The binder, an antibody Fv, covered a helical surface of a hemerythrin-like domain-containing protein from Pseudomonadota, where acidic side chains lay among arginines and small hydrophobic patches. None of these binders was made or assayed; all structures and binding effects are predictions.

Target sequence: MQKTSELIWQDAQHQVLFEILDDIRKPDSGTAVIQRLLEYTQTHFTLEERYMELVNFPGREVHIRAHDHFRDEIEKLLMHDQQYDALFMGVISTYLTEWLKRHVLGIDKDLEAFILASSVK

Starting binder: VH: EVQLVESGAEVKKPGSSVKVSCKASGYTFSRYILHWVRQAPGQGLEWMGGILPRRGLAYYAQKFQGRVTITADESTSTAYMELSSLRSEDTAVYYCARLYYDGVEPKAVWGQGTTVTVSS VL: QSALTQPASVSGSLGQSVTISCTGTSSDVGRLYQVSWYQQHPGKAPNLMIYETARASGVSNRFSGSKSGNTASLTISGLQAEDEADYYCSSYAKKDPRVFGGGTKLTVL

Co-folded model of the target and the binder:
């Protein structure tokens, strides 16, 4: 994935998420990769949400709802007690990747700009 | 400030079950995965499973599938791990753990461990 | 058997450096993901030292983590007596979202 943020931590974490999403579509991917995605999503969104509080980000409530929606989609995939075939895993990876691209290049840019303008790093 | 407090030591007979509790405080219990890890005497760490309390979404190591049940009660911020059909090989210290990583400074909080002894 | 292989033991003299390896040994691991390193002294719970390359709170910069291919390494420089402990790596795997290596006993000579 191309660079998504001037914040080193944010871009690095975005790249990890995109790597996990790519692993979902790979041949011979395991069933635990979606659980791995959920766990790393918790790490990433927790840090962004902490920064929103530290800088009093005015878009905090809307941004957290976007995060909750993404978490909900991953949780729904895990709540189905069935293995997905490789074709459907490719579809899942595509949907989540496009959502994450729109999020990191969209509303995350507002958060990035607000953090960069603050005294918080 | 984050704390995980486990239930006390247990002595069990083969074939029975044990249920260990893990009471969490100092963080938003419902939103973070809580892990269960055991360690037999003189042996290594062994991941058993975890739970996302918000959804009651539990997942298990393949080795323990069918014998372990992990649950959570959001109203008391308490997770439970129940291991059934106990054998002497299940004698171990059982830990609950939360890995926290904010992208800057990783942290882990472990319960104090619950010793489960399986003997006849 | 663990899907992550560590040497059973390593040793080093005070003030020297040692490296503990952690290698994915099955098709279920393939690549190492979100590698963590834990230190455990006798009778105590494990203590997180490293997540990927980031040191946990309060961990000395004598500890560093790295990864190349399917092998991760924990390097401890300037060995001190207190470093004598068991060390475990952990990674995500394809079928189990979390697996531990078998552990390495570090002896400080």
């Amino acid at each position: 994935m191309q660079k998504t943020s001037e914040l080193i931590w944010q871009d690095a974490q975005h790249q990890v998420l995109f790597e996990i999403l790519d692993d979902i579509r790979k041949p011979d991917s395991g069933t635990a990769v979606i659980q791995r995605l959920l766990e790393y999503t918790q790490t990433h969104f927790t840090l962004e949400e902490r920064y929103m509080e530290l800088v009093n980000f005015p878009g905090r409530e809307v941004h957290i709802r976007a995060h909750d929606h993404f978490r909900d989609e991953i949780e729904k995939l895990l709540m189905h007690d069935q293995q997905y075939d490789a074709l459907f895993m490719g579809v899942i990876s595509t949907y989540l990747t496009e959502w994450l691209k729109r999020h990191v290049l969209g509303i995350d840019k507002d958060l990035e700009a607000f953090i960069l303008a603050s005294s918080v790093k | 400030e984050v704390q995980l407090v486990e239930s006390g030591a247990e002595v069990k007979k083969p074939g029975s079950s044990v249920k260990v509790s893990c009471k969490a405080s100092g963080y938003t219990f419902s939103r973070y995965i809580l892990h269960w890890v055991r360690q037999a005497p003189g042996q290594g760490l062994e991941w058993m499973g975890g739970i996302l309390p918000r959804r009651g979404l539990a997942y298990y190591a393949q080795k323990f599938q069918g014998r372990v049940t992990i649950t959570a009660d959001e109203s008391t911020s308490t997770a439970y791990m129940e291991l059934s059909s106990l054998r002497s090989e299940d004698t171990a210290v059982y830990y609950c753990a939360r890995l926290y990583y904010d992208g800057v400074e990783p942290k882990a909080v472990w319960g104090q461990g619950t010793t489960v002894t399986v003997s006849s | 058997q663990s899907a992550l292989t560590q040497p059973a033991s390593v040793s080093g003299s005070l003030g020297q450096s040692v490296t503990i390896s952690c290698t994915g040994t099955s098709s279920d691991v393939g690549r190492l993901y979100q590698v963590s390193w834990y230190q455990q002294h006798p009778g105590k719970a494990p203590n997180l030292m490293i997540y990927e390359t980031a040191r946990a709170s309060g961990v000395s910069n004598r500890f560093s983590g790295s990864k190349s291919g399917n092998t991760a390494s924990l390097t401890i420089s300037g060995l001190q007596a207190e470093d004598e402990a068991d060390y475990y790596c952990s990674s995500y795997a394809k079928k189990d979202p979390r697996v531990f290596g078998g552990g390495t006993k570090l002896t400080v000579l």

Numbering is sequential along each chain. Binder residues are labelled heavy or light, and all others belong to the target.

In the starting design, which served as the first lead, heavy R54 and R55 in CDR-H2 formed salt bridges with target D72 and E75. Heavy I33, light Y92 and light R98 gathered around target E39, while CDR-H3 reached T43 and R50, and CDR-L1 met D23, R36 and Y40.

## Variant 1: heavy 55

Heavy R55Y likely made a far poorer binder than the starting design. The arginine had paired with target D72 and E75 and rested against E75 and M79. With tyrosine, the binder could not be placed reliably, which suggested that a neutral ring was no substitute for a positive charge beside these carboxylates.

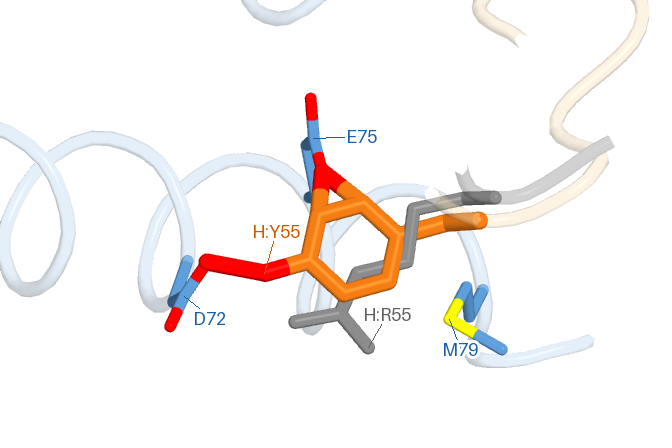
Heavy R55Y with target D72, E75 and M79; the old side chain is gray, the new one orange and the target's residues blue. Only one of the repeated predictions is pictured each time, with dashes for its possible hydrogen bonds; only those that persist from model to model count as bonds in the text.

## Variant 2: heavy 33, 59 and 102

Together, heavy I33Y, Y59I and D102E were predicted to make the binder far superior to the starting design. Heavy Y33 extended a CDR-H1 contact with target E39 to L38 and Q42, and heavy I59 stayed against target Q35. Heavy E102 gave up the aspartate's salt bridge to target R50 and found no lasting partner.

The binder shifted, bringing heavy Y101 and V104 onto target L47 and letting heavy H35 hydrogen-bond to target E39. No single mutation could be credited, and all three were carried forward as the current lead.

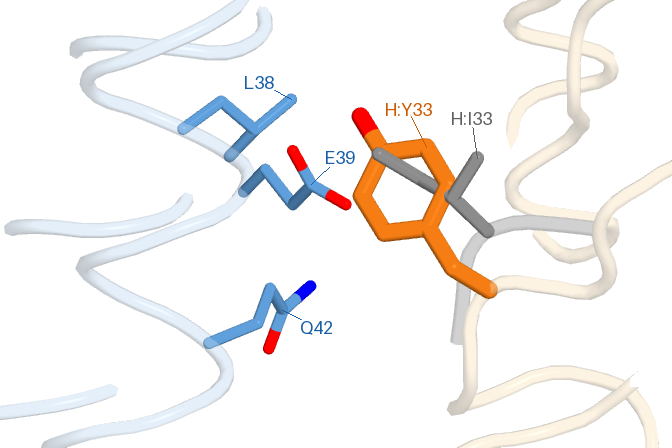
Heavy I33Y with target L38, E39 and Q42.

## Variant 3: heavy 54 and 55

After heavy R54S and R55D, the computed affinity was far lower than that of the current lead. The salt bridges to target D72 and E75 disappeared, neither new residue held a contact, and the binder sat differently. Serine is short and neutral, and aspartate was probably repelled by the acidic patch.

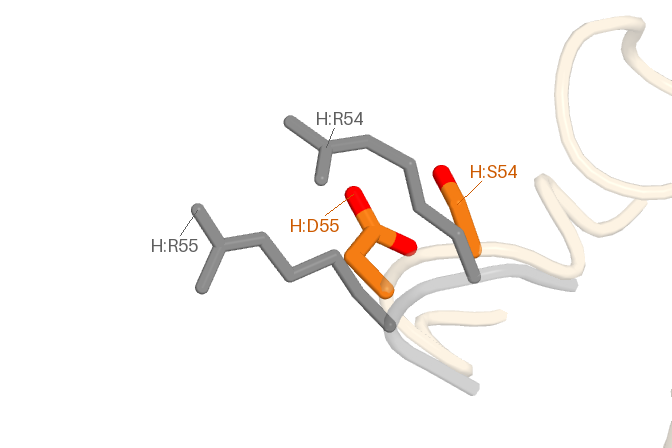
Heavy R55D and R54S, with the old binder overlaid on the new pose and no target residue near enough to draw.

## Variant 4: heavy 31, 33 and 59

For heavy R31N, Y33T and I59Q, the predicted verdict was impaired binding. The old residues had lain near target R71, against L38, E39 and Q42, and against Q35, respectively. The binder now adopted another pose: heavy N31 made a backbone hydrogen bond with target Q82, heavy T33 met target L87 and F88, and heavy Q59 grazed that area. These contacts apparently did not compensate for leaving the original ones.

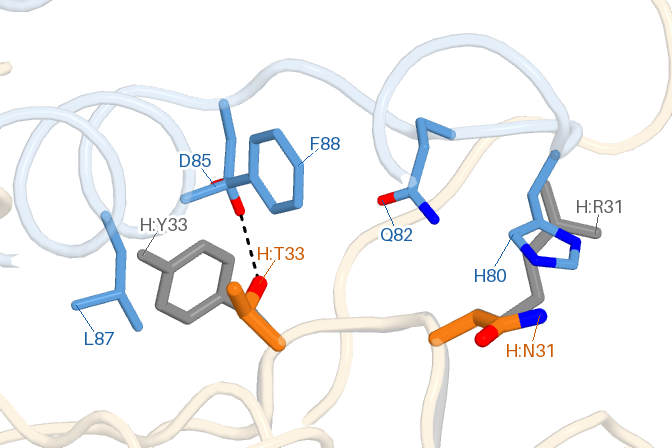
Heavy Y33T and R31N with target H80, Q82, D85, L87 and F88, the old binder overlaid on the new pose.

## Variant 5: heavy 55, light 51 and 94

Heavy R55Y with light Y51N and K94H produced much weaker modelled binding. The mutations removed an arginine bridging target D72 and E75, a framework tyrosine hydrogen-bonded to T43, and a CDR-L3 lysine with only glancing contacts. No dependable pose emerged. Heavy R55Y alone had done the same to the starting design, so the light mutations could not be judged.

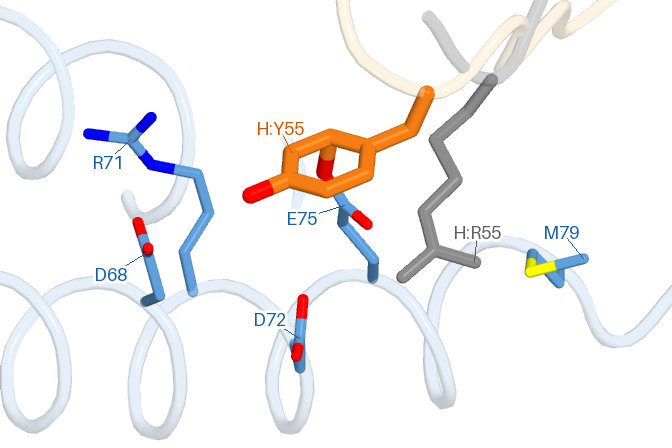
Heavy R55Y with target D68, R71, D72, E75 and M79.

## Variant 6: heavy 54 and 55, light 92

Heavy R54Y and R55Y with light Y92K likely gave a far poorer binder than the current lead. Both arginines facing target D72 and E75 were gone, as was the CDR-L3 ring lying against R36 and Y40, and the binder's position became uncertain. The lost CDR-H2 charges were a plausible cause, although a lysine near target R36 may have added repulsion.

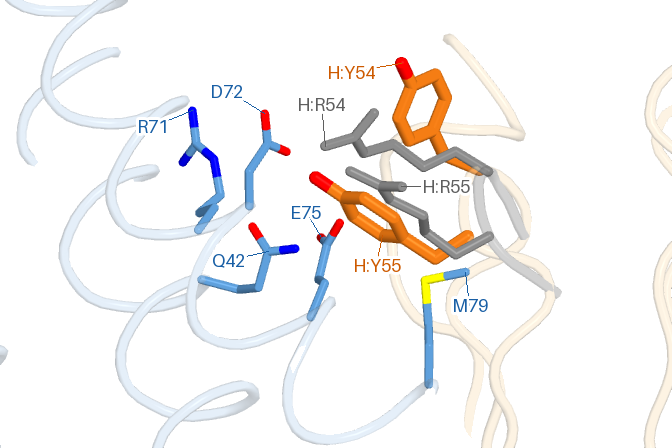
Heavy R55Y and R54Y overlaid on the earlier pose, with target Q42, R71, D72, E75 and M79.

## Variant 7: heavy 57, 59 and 103

Heavy L57I, I59V and G103R were expected to leave the binder inferior to the current lead. Heavy I57 still met target E75 and L78, and heavy V59 still met target Q35. Heavy R103, like the glycine, only brushed target R50, and it also grazed L54. Elsewhere, some contacts were gained and others lost. A positive charge near R50 may have been unfavorable, but the contacts gave no clear explanation.

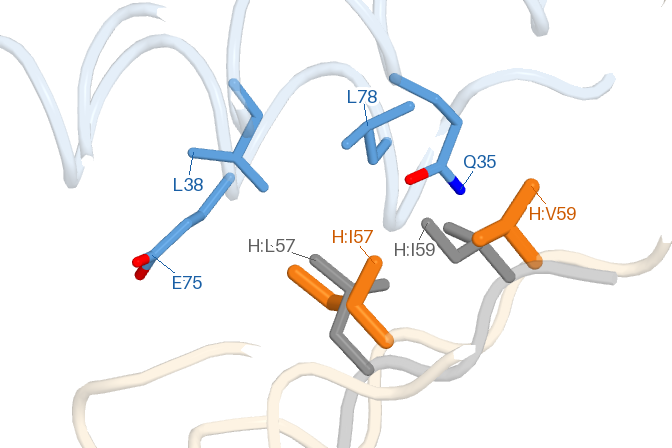
Heavy L57I and I59V with target Q35, L38, E75 and L78.

## Variant 8: heavy 31 and 54, light 92

After heavy R31S and R54N with light Y92F, the predicted affinity was far lower. Heavy R31 had been near the like-charged target R71, heavy R54 had bridged target D72 and E75, and light Y92 had leaned on target R36 and Y40. The variant had no well-defined placement. Since phenylalanine preserves the ring, the loss of heavy R54 was the likeliest cause, though it was not isolated.

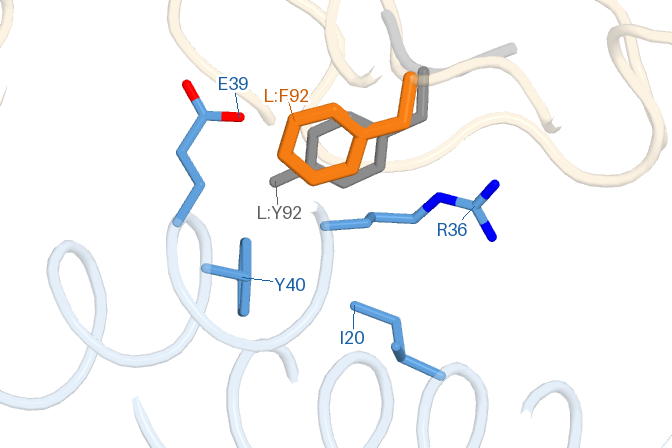
Light Y92F overlaid on the earlier pose, with target I20, R36, E39 and Y40.

## Variant 9: heavy 33

For heavy Y33I, the computed verdict was an improved binder, and it became the current lead. The restored isoleucine kept target L38 and E39 but lost Q42, and the hydrogen bond from heavy H35 to target E39 also went. These losses did not explain the gain, though a compact aliphatic group may have fitted the helix better. The advance in variant 2 evidently had not required this tyrosine.

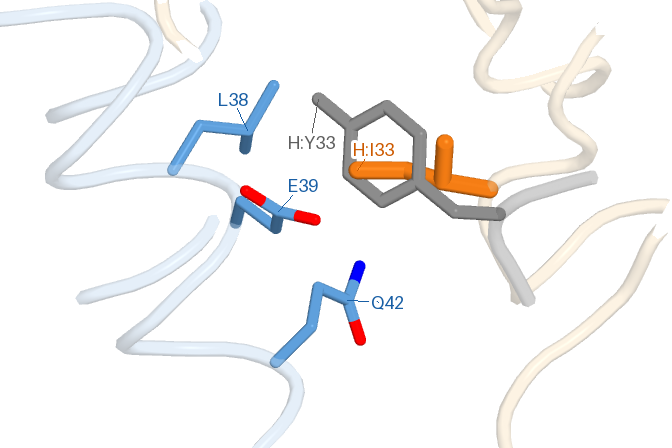
Heavy Y33I with target L38, E39 and Q42.

## Variant 10: heavy 103

Heavy G103Q produced much weaker predicted binding. The CDR-H3 glycine had made a backbone hydrogen bond to target R50, whereas glutamine lay against Q13 in a shifted pose. Despite some new contacts, heavy I33, L57 and Y101 lost target L38, E75 and T46, respectively. The loop may have needed glycine's small size or flexibility, which would also fit variant 7.

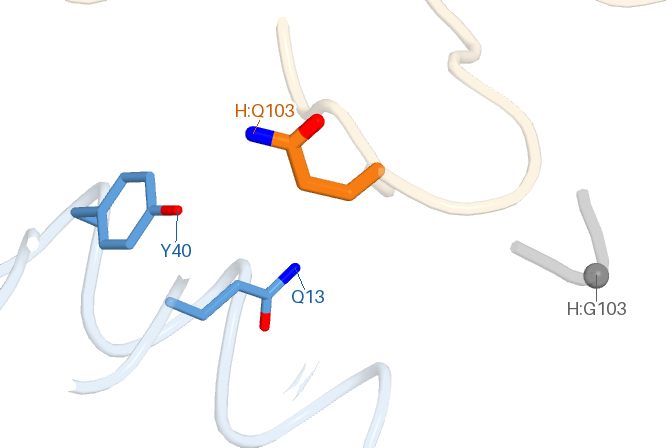
Heavy G103Q with target Q13 and Y40, the old binder overlaid on the new pose.

## Variant 11: light 34

Light Q34F was likely on par with the current lead and was not kept. Both glutamine and phenylalanine at this CDR-L1 position rested against target Y40. Elsewhere, hydrogen bonds to E39 and R36 appeared and one to R50 was lost. An aromatic neighbor for Y40 seemed to offer no net advantage.

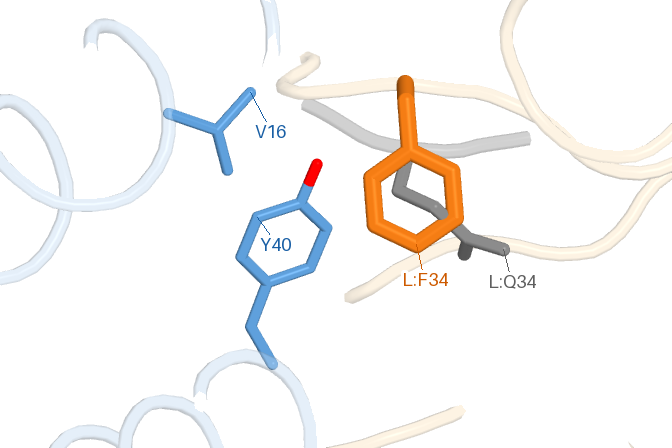
Light Q34F with target V16 and Y40.

## Variant 12: heavy 59, light 96

Heavy I59Y with light D96Q was predicted to make the binder superior to the current lead, and both mutations were carried forward. The restored CDR-H2 tyrosine kept target Q35 and also reached E39, adding packing and a hydrogen bond. Heavy Y32 and I33 gained contacts with target Q42, and heavy L57 with target M79.

Light Q96, like the aspartate before it, only skimmed target A32. The tyrosine offered the more visible explanation, but removing a negative charge near an acidic target may also have helped.

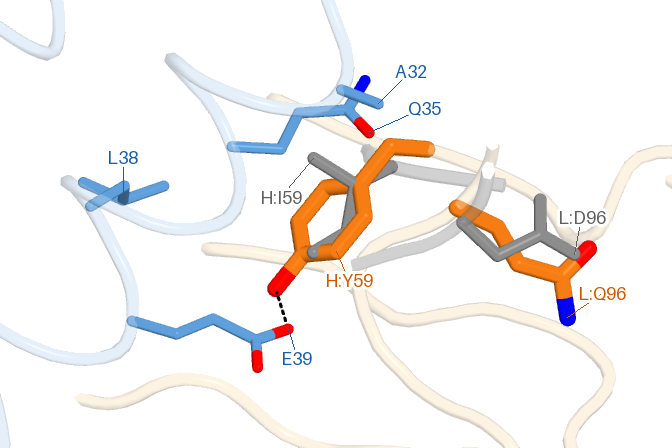
Heavy I59Y and light D96Q with target A32, Q35, L38 and E39.

## Variant 13: heavy 59

After heavy Y59L, the modelled affinity was lower. Leucine retained target Q35 but lost both the packing and the hydrogen bond with E39, and the recent CDR-H1 gains at Q42 were undone. This single mutation supported a role for tyrosine's reach and hydroxyl group.

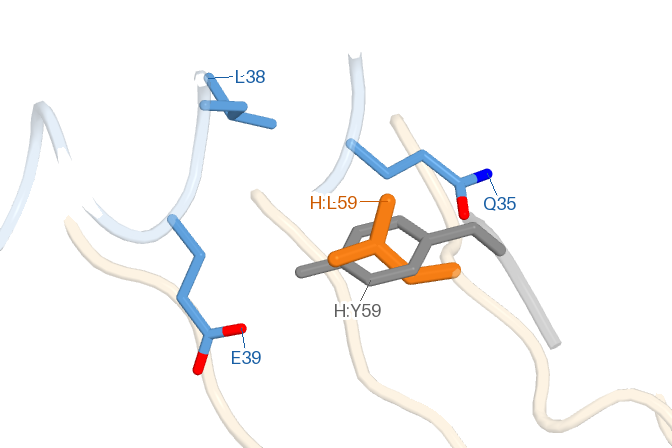
Heavy Y59L with target Q35, L38 and E39.

## Variant 14: heavy 55 and 101, light 92

For heavy R55G and Y101W with light Y92I, the prediction was a severely impaired binder. Heavy W101 kept the tyrosine's contacts, packed against target R50 and added a hydrogen bond to T46. Light I92 stayed on target R36 and exchanged Y40 for E39. Heavy G55, however, lost the salt bridges to target D72 and E75, which probably outweighed any benefit from the larger CDR-H3 ring.

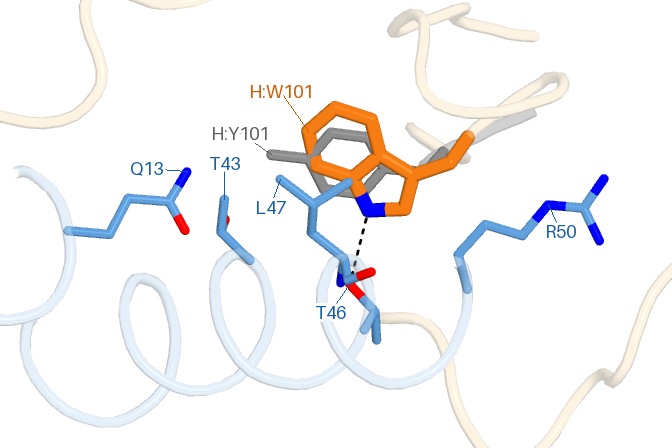
Heavy Y101W with target Q13, T43, T46, L47 and R50.

## Variant 15: heavy 33

Heavy I33W produced far weaker computed binding. Tryptophan still met target L38 and E39 but lost the packing and backbone hydrogen bond with Q42, and heavy Y59 lost its hold on target E39. Together with variant 9, this suggested that bulky rings fitted here less well than isoleucine.

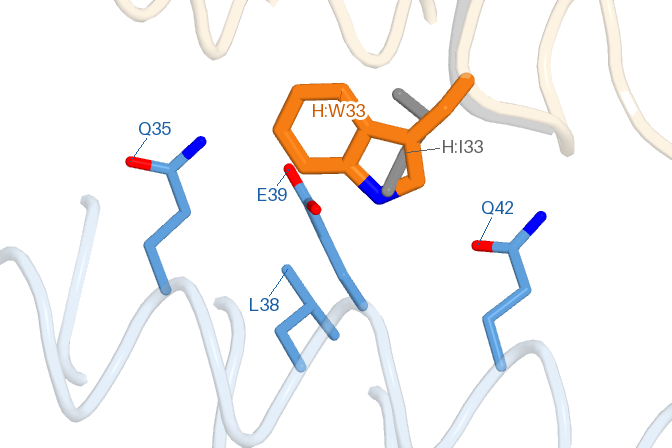
Heavy I33W with target Q35, L38, E39 and Q42.

## Variant 16: heavy 31, light 92

Heavy R31T with light Y92Q likely matched the current lead, which was retained. Threonine kept the backbone hydrogen bond to target Q42 while shedding both the salt bridge with D68 and the like-charge approach to R71, effects that may have cancelled. Light Q92 held target R36 but not Y40. Neither original side chain appeared essential.

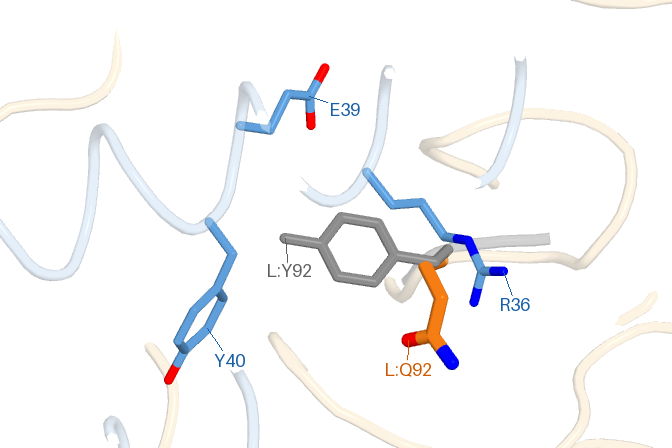
Light Y92Q with target R36, E39 and Y40.

## Variant 17: heavy 31 and 54, light 94

Heavy R31L and R54Y with light K94V were predicted to make the binder far inferior to the current lead. No trustworthy pose was found. Heavy R31, which contacted target Q42 and D68, had just appeared replaceable, and light K94 had scarcely reached target A32 and R36. Removal of the salt bridges from heavy R54 to target D72 and E75 was therefore the most plausible cause.

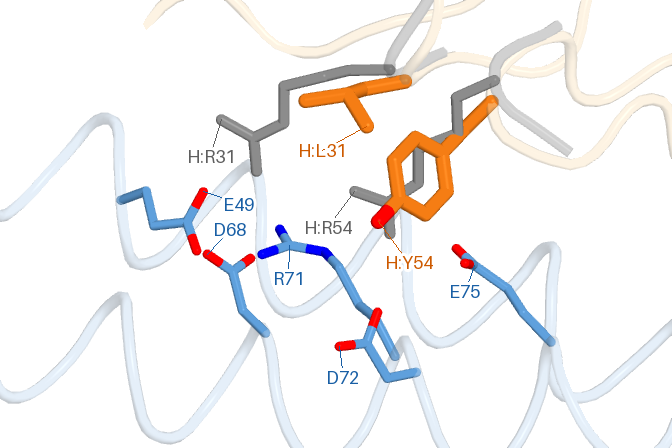
Heavy R31L and R54Y overlaid on the earlier pose, with target E49, D68, R71, D72 and E75.

## Final design and target preferences

Variant 12 was the best design overall, with a confidently modelled interface and far better predicted binding than the start. Because heavy positions 33 and 59 had reverted, it differed only by heavy D102E and light D96Q. Neither was tried alone or made a firm target contact, so their contributions remained unexplained.

Final binder: VH: EVQLVESGAEVKKPGSSVKVSCKASGYTFSRYILHWVRQAPGQGLEWMGGILPRRGLAYYAQKFQGRVTITADESTSTAYMELSSLRSEDTAVYYCARLYYEGVEPKAVWGQGTTVTVSS VL: QSALTQPASVSGSLGQSVTISCTGTSSDVGRLYQVSWYQQHPGKAPNLMIYETARASGVSNRFSGSKSGNTASLTISGLQAEDEADYYCSSYAKKQPRVFGGGTKLTVL

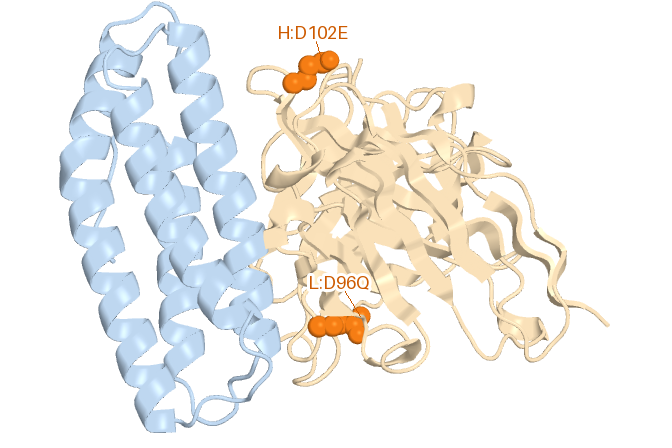
The final complex, with the target pale blue, the binder pale orange and side chains that differ from the start as orange spheres.

Above all, the predictions favored arginines at heavy 54 and 55, facing target D72 and E75. Every variant lacking either fared far worse, although only heavy 55 was mutated alone. Along the target helix from Q35 to Q42, they favored a compact hydrophobic isoleucine at heavy 33 and a hydrogen-bonding tyrosine at heavy 59. In CDR-H3, they favored glycine at heavy 103, with heavy Y101 and V104 covering the area around target L47. The salt bridge from light R98 to target E39 was present at both start and finish, but that residue was never varied.

Heavy 31, light 34 and light 92 tolerated some substitution without predicted gain. The changes to avoid were neutral or acidic residues at heavy 54 and 55, bulky rings at heavy 33, an aliphatic replacement for heavy Y59, and long side chains at heavy 103.